Side-chain swaps in a minibinder directed at an Acidaminobacter rubrerythrin domain

Target, a rubrerythrin diiron-binding domain-containing protein from Acidaminobacter: MSLYDLAVKMEMDGEQYYLELANNAVNPGIKAVFELMAADEHKHYEIVSNIISGSVRFMEGTSLDTLKSVFAKALETKESLEMPEHAFEAYMKAADMERSSIEFYKDAYERTNSDHEKKILIELQEEENRHLMIVENLAEYVRRPEEWVESAEFNHMMEY

Starting minibinder, 87 residues: SKIKKKLEKLLKFIDESKDLPYDEVVEIFKKVLEEIIDEANESIDSKEVKDFLIGFMILAFYLFIMLKGDKKPKKVKKIIKEIMKKL

In silico complex, binder last:
Amino acid sequence: MSLYDLAVKMEMDGEQYYLELANNAVNPGIKAVFELMAADEHKHYEIVSNIISGSVRFMEGTSLDTLKSVFAKALETKESLEMPEHAFEAYMKAADMERSSIEFYKDAYERTNSDHEKKILIELQEEENRHLMIVENLAEYVRRPEEWVESAEFNHMMEY
Amino acid sequence: SKIKKKLEKLLKFIDESKDLPYDEVVEIFKKVLEEIIDEANESIDSKEVKDFLIGFMILAFYLFIMLKGDKKPKKVKKIIKEIMKKL
């Protein structure tokens, strides 16, 4: 199994995990984010598959049709906005997956002599790092409020 | 409202930031996002309104950091304007 065969599997697994997160999210903005991240992972799957086939292609942005569909759906949804139980743990798992993907593509960059592959691997690392930033911020915002409020207020009271 | 004023400043910043370094612009957006969430936690009683604001602000942040080119500001601003309508 080649290095890029492993990358294809990694991207497929990432896509499926973000689809799972989107299906479990009831907040329409957060659901839209995960749908878009799943689409990004599918784009990664396609570009890595093109490397395997010998096709020279470069990474494209999210399609306009995908953006319109997700955006319209998110703005029209009137469902409950509660965060799922165990959301913090699920988002930290996503963060771990993104860290693993970043390290994988970093290692692949060091191993190839192809300028085309080096460019793609840098772009993949950059997108996965942006994904990491998003899921880390999500995890931060869904931490249990009572733990955060008590820690911040307790620390301020102890200082004064 | 303080949240609406922060959103208006963010809309103006998005238009004015085209020549700034990407990493600097991202950090400013992130700081404004954090300030809006803190203000929402203090001043918005409705869980439904607060969750709408937070979820769509995170969507706006996603679009801002992931999109490239001339379409990025238009799409991010559309989300921010829809948030402002519901506040």
């Amino acid at each position: 199994m080649s290095l890029y065969d492993l990358a294809v599997k990694m991207e497929m697994d990432g896509e499926q995990y973000y689809l799972e997160l989107a299906n479990n999210a009831v907040n329409p903005g957060i659901k839209a984010v995960f749908e878009l991240m799943a689409a990004d992972e599918h784009k990664h799957y396609e570009i890595v598959s093109n490397i395997i086939s010998g096709s020279v292609r470069f990474m494209e942005g999210t399609s306009l049709d995908t953006l319109k569909s997700v955006f319209a759906k998110a703005l029209e949804t009137k469902e409950s906005l509660e965060m799922p139980e165990h959301a913090f743990e699920a988002y930290m798992k996503a963060a771990d997956m993104e860290r693993s993907s970043i390290e994988f593509y970093k290692d692949a960059y060091e191993r190839t002599n192809s300028d085309h592959e080096k460019k793609i691997l840098i772009e993949l690392q950059e997108e996965e790092n942006r994904h990491l930033m998003i899921v880390e911020n999500l995890a931060e915002y869904v931490r249990r409020p009572e733990e955060w409020v008590e820690s911040a207020e307790f620390n301020h009271m102890m200082e004064y | 409202s303080k949240i609406k004023k922060k959103l208006e400043k963010l809309l103006k910043f998005i238009d004015e930031s085209k020549d700034l370094p990407y990493d600097e612009v991202v950090e400013i957006f992130k700081k404004v996002l954090e300030e809006i969430i803190d203000e929402a936690n203090e001043s918005i009683d409705s869980k439904e309104v607060k969750d709408f604001l937070i979820g769509f602000m995170i969507l706006a942040f996603y679009l801002f950091i992931m999109l490239k080119g001339d379409k990025k500001p238009k799409k991010v601003k559309k989300i921010i304007k829809e948030i402002m309508k519901k506040l």

The site was a largely helical face of the target, where nonpolar residues such as Val33, Leu36, Phe71, Ile134 and Leu138 lay alongside the charged Asp40 and Arg130. The binder laid its third helix across this face, flanked by its second and fourth helices. All structures and binding effects described here are computed estimates, and none has been tested experimentally. Each variant was made from, and compared with, the baseline, meaning the best design up to that point.

In the presence of Leu59 to Phe, Phe61 to Gln and Tyr62 to Leu, all in the third helix, predicted binding appeared greatly diminished. Binder Leu59 had rested against target Ala32 and Val33, and binder Phe61 against target Met133. Binder Tyr62 had contacted target Val33, Leu36, Met37 and Ile134 while hydrogen-bonding to Asp40. The variant could not be placed reliably on the target. It gave up two existing aromatic rings and a hydroxyl at once, so no single swap could be blamed.

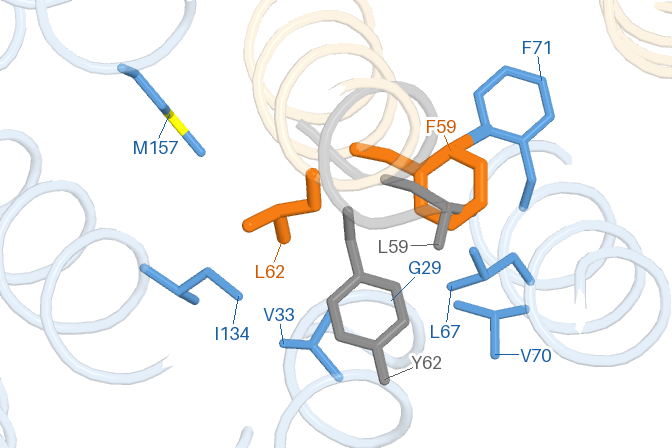
Tyr62 to Leu and Leu59 to Phe near target Val33, Phe71 and Ile134, with old side chains in gray, new ones in orange and target residues in blue. The close-ups each come from a single predicted structure, whose polar contacts are dashed; the text follows the consensus of the predictions, so the two can differ.

The Tyr62 to His variant showed reduced predicted binding, and its position on the target was uncertain. Histidine is shorter and more polar than tyrosine, and probably could not both cover the nonpolar patch around target Val33 and reach Asp40.

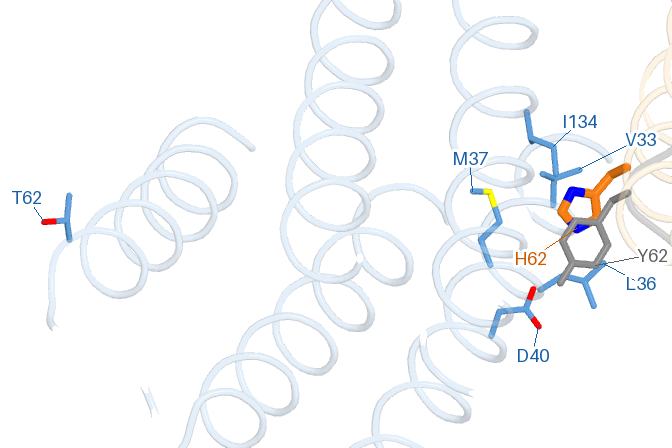
Tyr62 to His with target Val33, Leu36, Met37, Asp40 and Ile134.

Gly55 to Ile, in the third helix: a much worse binder by prediction. The glycine had only grazed target Asn27, Gly29 and Ile30, and no dependable arrangement emerged with isoleucine. The helix probably passed too close to the target here to admit a branched side chain.

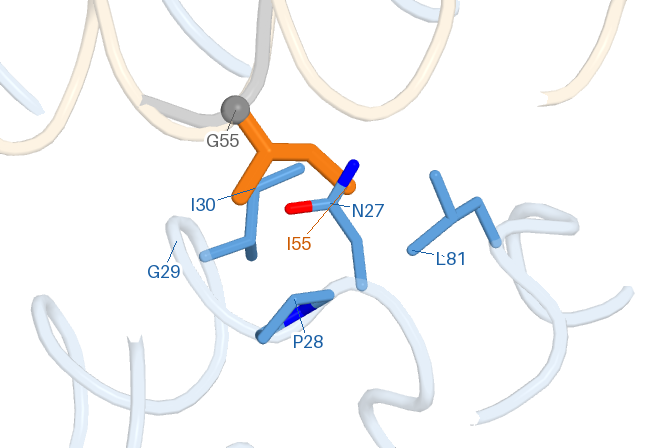
Gly55 to Ile beside target Asn27, Gly29 and Ile30, with the variant laid onto the earlier pose.

Once Asn41 to Phe was introduced in the second helix, the modeled interaction strengthened greatly. The asparagine had made no lasting contact, whereas the ring lay against target Arg144 and Pro145. Proline and the aliphatic stem of arginine both suit an aromatic face, so the swap probably extended the buried surface at the edge of the site. This variant became the baseline.

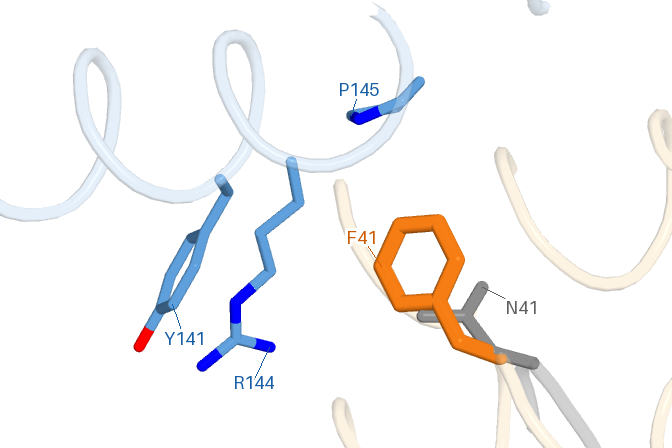
Asn41 to Phe with target Tyr141, Arg144 and Pro145.

Against the target, the variant with Glu82 to Asp and Lys86 to Gln, both in the fourth helix, was predicted to perform worse than the baseline. Binder Glu82 had leaned on target Leu75, which the shorter aspartate no longer reached, and position 86 stayed clear of the target throughout. Binder Ile54 gained target Tyr141, while binder Val26 lost target Met133. The shortening at 82 was a plausible but unisolated cause.

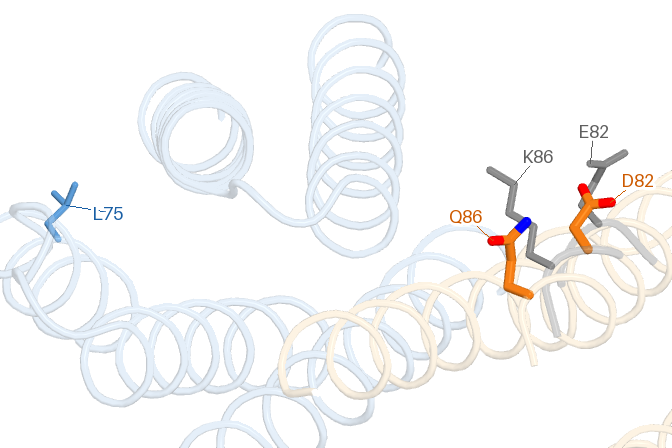
Glu82 to Asp and Lys86 to Gln, with target Leu75.

In the presence of Ser46 to Asn, in a loop, and Ile58 to Phe, in the third helix, predicted binding appeared enhanced. Position 46 engaged the target in neither form. Binder Phe58 kept the isoleucine's contacts with target Leu138 and Tyr141 and added Asn137. The binder also settled differently, bringing its Phe41 and Ile54 against target Tyr141 and its Phe61 against target Asn137. The larger ring may have filled this region better, although it was not tested alone. Both swaps were carried forward.

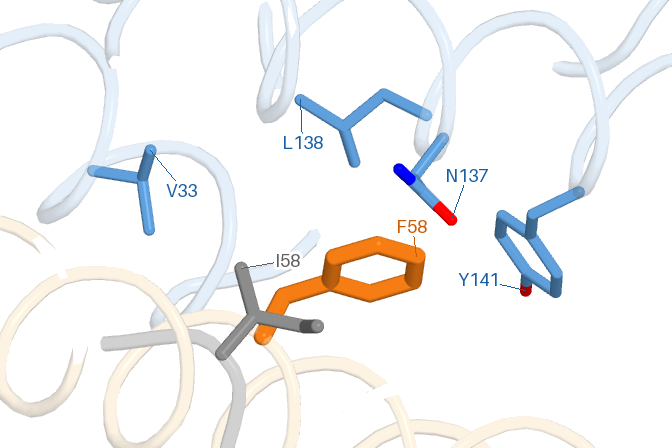
Ile58 to Phe with target Val33, Asn137, Leu138 and Tyr141.

The Glu39 to Arg variant showed greatly reduced predicted binding. Neither side chain at this second-helix position held a contact with the target, yet the binder moved. Its Leu59 and Ile79 met target Phe71, its Leu63 met target Leu67, and its Phe56 left target Gly29. These contacts did not explain the size of the loss, though the charge reversal may have acted indirectly.

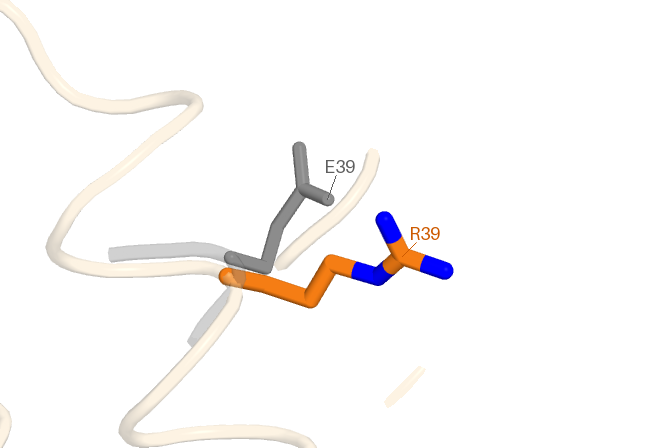
Glu39 to Arg, with the old binder laid onto the new pose and no target residue near enough to draw.

Glu42 to Asp in the second helix, with Tyr62 to Glu and Ile65 to Ala in the third: a much worse binder by prediction. Position 42 remained out of contact. Binder Ile65 had lain against target Arg130 and Ile134, with a backbone hydrogen bond to Arg130. The variant docked in another orientation, with its Glu62 against target Tyr141 and Trp148 and its Ala65 only brushing target Leu81 and Tyr141. A carboxylate would be expected to suit the tyrosine's nonpolar pocket poorly, especially beside target Asp40, and alanine offered little surface, but their effects were not separated.

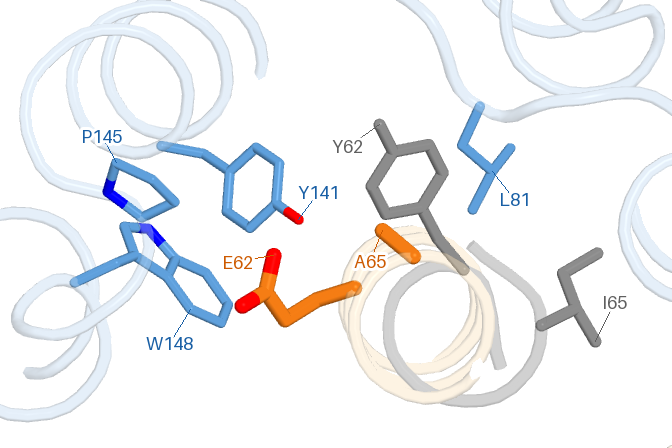
Tyr62 to Glu and Ile65 to Ala with target Leu81, Tyr141 and Trp148, the old binder laid onto the new pose.

Once Glu35 to Arg, Phe58 to Tyr and Lys68 to Leu were introduced, the modeled interaction weakened greatly, and no trustworthy placement was found. In the baseline, second-helix Glu35 had touched target Met157, and Lys68, in a binder loop, had sat near the like-charged target Arg130. The hydroxyl added at binder position 58 may have been hard to accommodate near target Leu138, but either companion swap could have contributed.

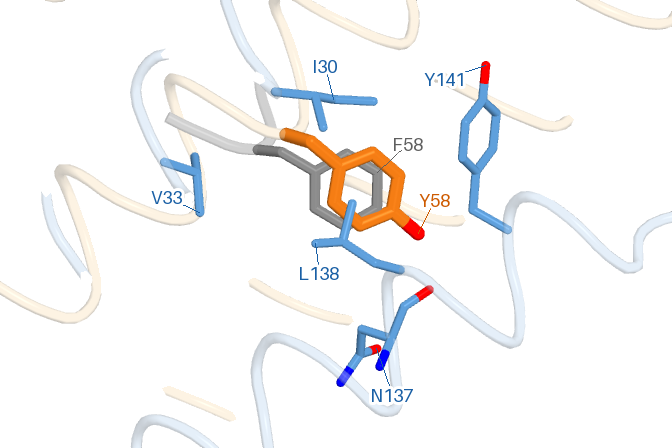
Phe58 to Tyr with target Asn137, Leu138 and Tyr141, the variant laid onto the earlier pose.

Against the target, the Phe61 to Met variant was predicted to perform worse than the baseline. Methionine kept target Asn137 but exchanged Met133 for Ile134, and the backbone hydrogen bond from binder Ile65 to target Arg130 disappeared. A broad, rigid ring seemed to seat this part of the helix better than a flexible chain.

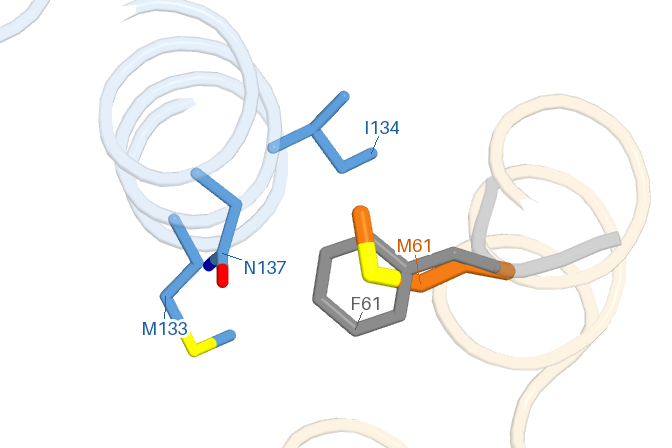
Phe61 to Met with target Met133, Ile134 and Asn137.

In the presence of Phe41 to Met and Met66 to Arg, predicted binding appeared diminished. Binder Met41 retained target Arg144 and touched Glu146 but lost Tyr141. Binder Met66, at the end of the third helix, had nestled among target Glu127, Arg130, His131 and Ile134. Arginine instead formed a salt bridge with target Asp40, close to the like-charged Lys43. Binder Tyr62 gained a hydrogen bond to target His131, but binder Tyr22 and Ile65 lost theirs to target Arg130, and binder Phe61 left target Asn137. The new polar bonds apparently did not repay these losses.

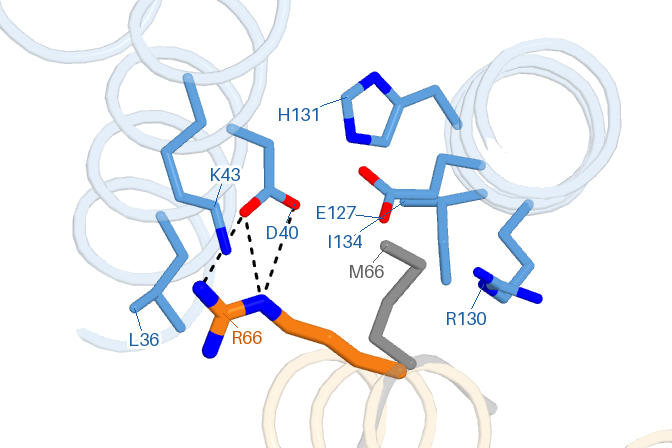
Met66 to Arg with target Asp40, Lys43, Glu127, Arg130, His131 and Ile134.

The Leu59 to Phe variant, now without companion swaps, showed reduced predicted binding. The ring kept target Ala32 and Val33 and added Leu36, Val70 and Phe71. Binder Phe56 also gained target Ala74 and Leu75, and binder Ile79 gained target Phe71. The wider contact did not account for the decline, which may have reflected crowding in a space better suited to leucine.

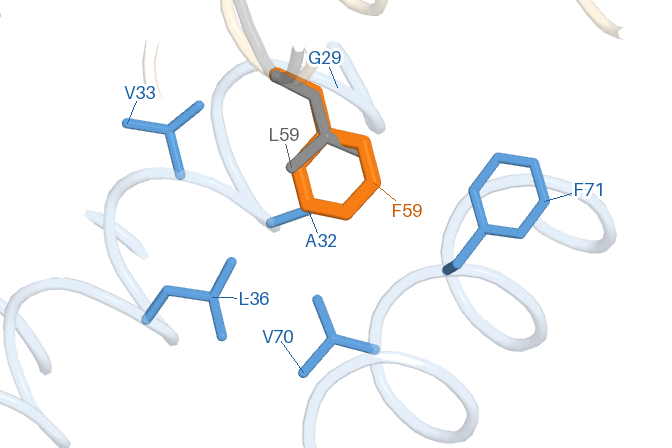
Leu59 to Phe with target Ala32, Val33, Leu36, Val70 and Phe71, the old binder laid onto the new pose.

Leu59 to Val with Phe61 to Leu: a much worse binder by prediction. Binder Val59 reached only target Gly29, and binder Leu61 kept target Asn137 but not Met133. The binder slid, losing its Tyr22 and Ile65 hydrogen bonds to target Arg130 and its Val26 contact with target Met133. Shrinking both side chains probably left the center of the interface underfilled.

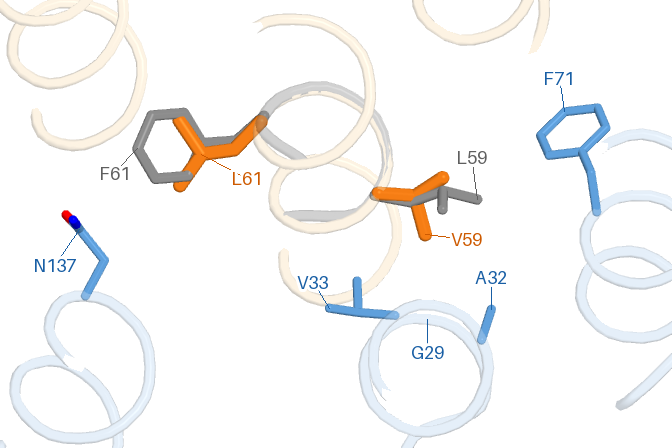
Leu59 to Val and Phe61 to Leu with target Gly29, Ala32, Val33 and Asn137, the old binder laid onto the new pose.

Once Val32 to Phe and Glu34 to Asp in the second helix and Ile65 to Val in the third were introduced, the modeled interaction strengthened. Position 32 stayed off the target, and the faint contact at 34 moved from target Asn137 to Arg144. Binder Val65 still lay against target Arg130 and Ile134, though without the backbone hydrogen bond, and binder Lys30 came to rest on target Asn137. The contacts did not clearly explain the gain. All three swaps entered the baseline, with none individually credited.

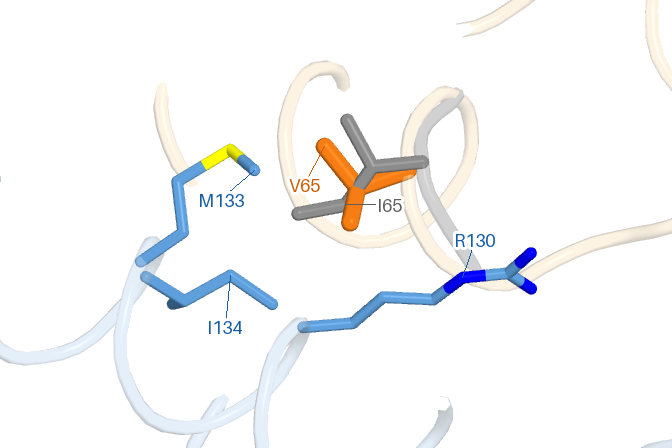
Ile65 to Val with target Arg130, Met133 and Ile134, the old binder laid onto the new pose.

Against the target, the variant with Tyr22 to Trp and Glu82 to His was predicted to perform worse than the baseline. In the second helix, binder Trp22 still touched target Arg130 but lacked the tyrosine's hydrogen bond. Binder position 82 moved from target Phe71 to Leu75, and binder Ile37 lost target Tyr141. The missing hydroxyl was one possible cause.

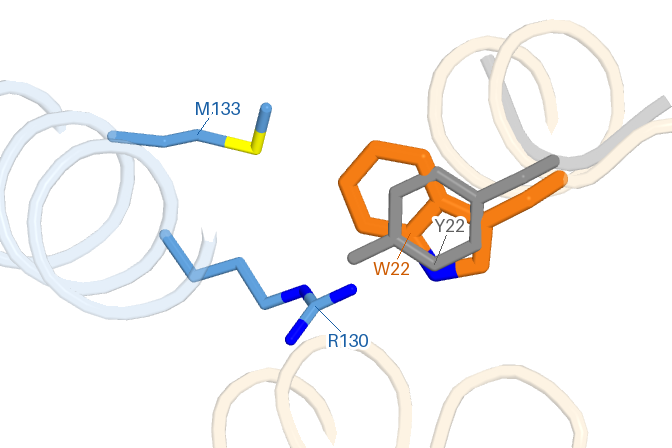
Tyr22 to Trp with target Arg130 and Met133.

In the presence of Tyr22 to Phe, Ile37 to Glu and Phe61 to Ile, predicted binding appeared greatly diminished. Binder Phe22 left target Arg130 for Met133. Second-helix Ile37 had lain against target Tyr141 and Arg144, whereas glutamate merely skimmed Tyr141. Binder Ile61 kept only a weak touch on target Ile134, where the ring had spanned Met133, Ile134 and Asn137. As the binder moved, its Asp38 lost a salt bridge to target Arg144, its Phe41 left target Tyr141, and its Phe56 left target Gly29. A restored backbone bond from binder Val65 to target Arg130 and new fourth-helix contacts apparently did not compensate.

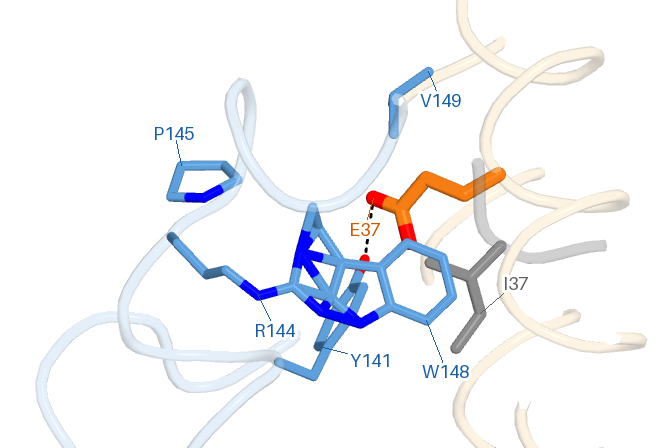
Ile37 to Glu with target Tyr141, Arg144 and Pro145.

The Lys30 to Glu variant showed essentially unchanged predicted binding. Both side chains at this second-helix position touched and hydrogen-bonded to target Asn137, although binder Ile37 lost target Tyr141 in the variant. An amide can donate or accept a hydrogen bond, which may explain why either charge served. Lysine was retained.

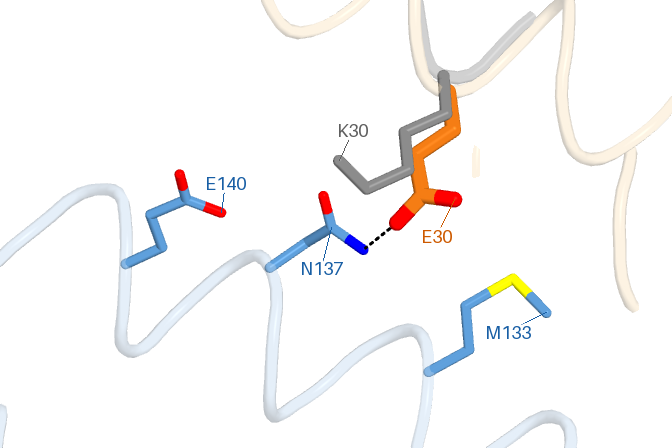
Lys30 to Glu with target Met133, Asn137 and Glu140.

Met66 to Gln with Lys68 to Asn: a worse binder by prediction. Binder Gln66 hydrogen-bonded to target Asp40 and Arg130 in place of methionine's broad packing. Binder Asn68 touched target Arg130 without the lysine's like charge, but binder Tyr22 lost that arginine altogether. As in the Arg66 variant, polar bonds seemed a poor exchange for methionine, although neither swap at 66 was tested alone.

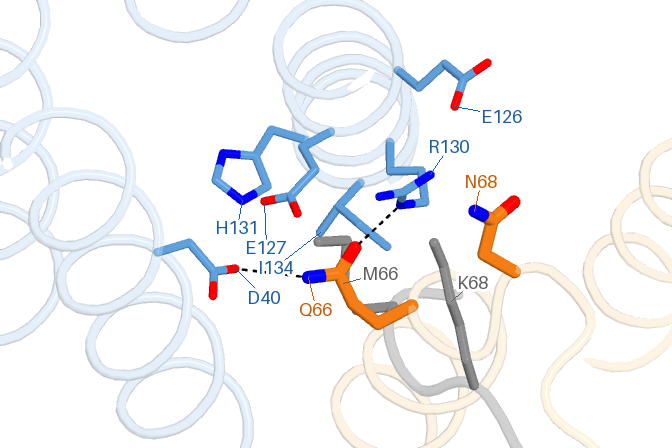
Met66 to Gln and Lys68 to Asn with target Asp40, Glu127, Arg130, His131 and Ile134.

The best design overall carried Val32 to Phe, Glu34 to Asp, Asn41 to Phe, Ser46 to Asn, Ile58 to Phe and Ile65 to Val. It was predicted to bind far better than the starting design, and its interface was modeled with confidence.

Final minibinder: SKIKKKLEKLLKFIDESKDLPYDEVVEIFKKFLDEIIDEAFESIDNKEVKDFLIGFMFLAFYLFVMLKGDKKPKKVKKIIKEIMKKL

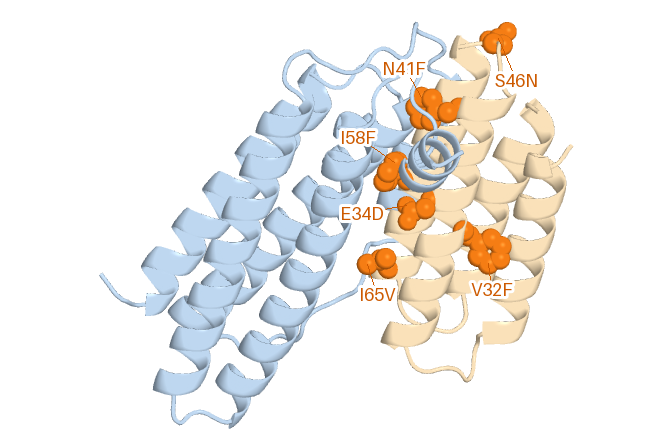
The whole final complex, with the target in pale blue, the binder in pale orange and side chains that differ from the start as orange spheres.

The predictions favored a closely fitted, mostly nonpolar third helix on the binder. They preferred glycine at 55, leucine at 59 against target Ala32 and Val33, phenylalanine at 61 over target Met133, Ile134 and Asn137, and tyrosine at 62 to join nonpolar packing with a hydrogen bond to target Asp40. On evidence from combined swaps, they also favored phenylalanine at 58, valine or isoleucine at 65, and methionine at 66. In the binder's second helix, phenylalanine at 41 gave the only gain traceable to one swap, and it joined Ile37 and Asp38 around target Tyr141 and Arg144. The best design also kept binder Tyr22 bonded to target Arg130 and binder Glu82 against target Phe71, while position 30 tolerated either charge. The predictions argued against bulk at binder position 55, a larger or smaller residue at 59, loss of the rings at 61 and 62, arginine at 39, and trading nonpolar packing at 37 or 66 for polar side chains.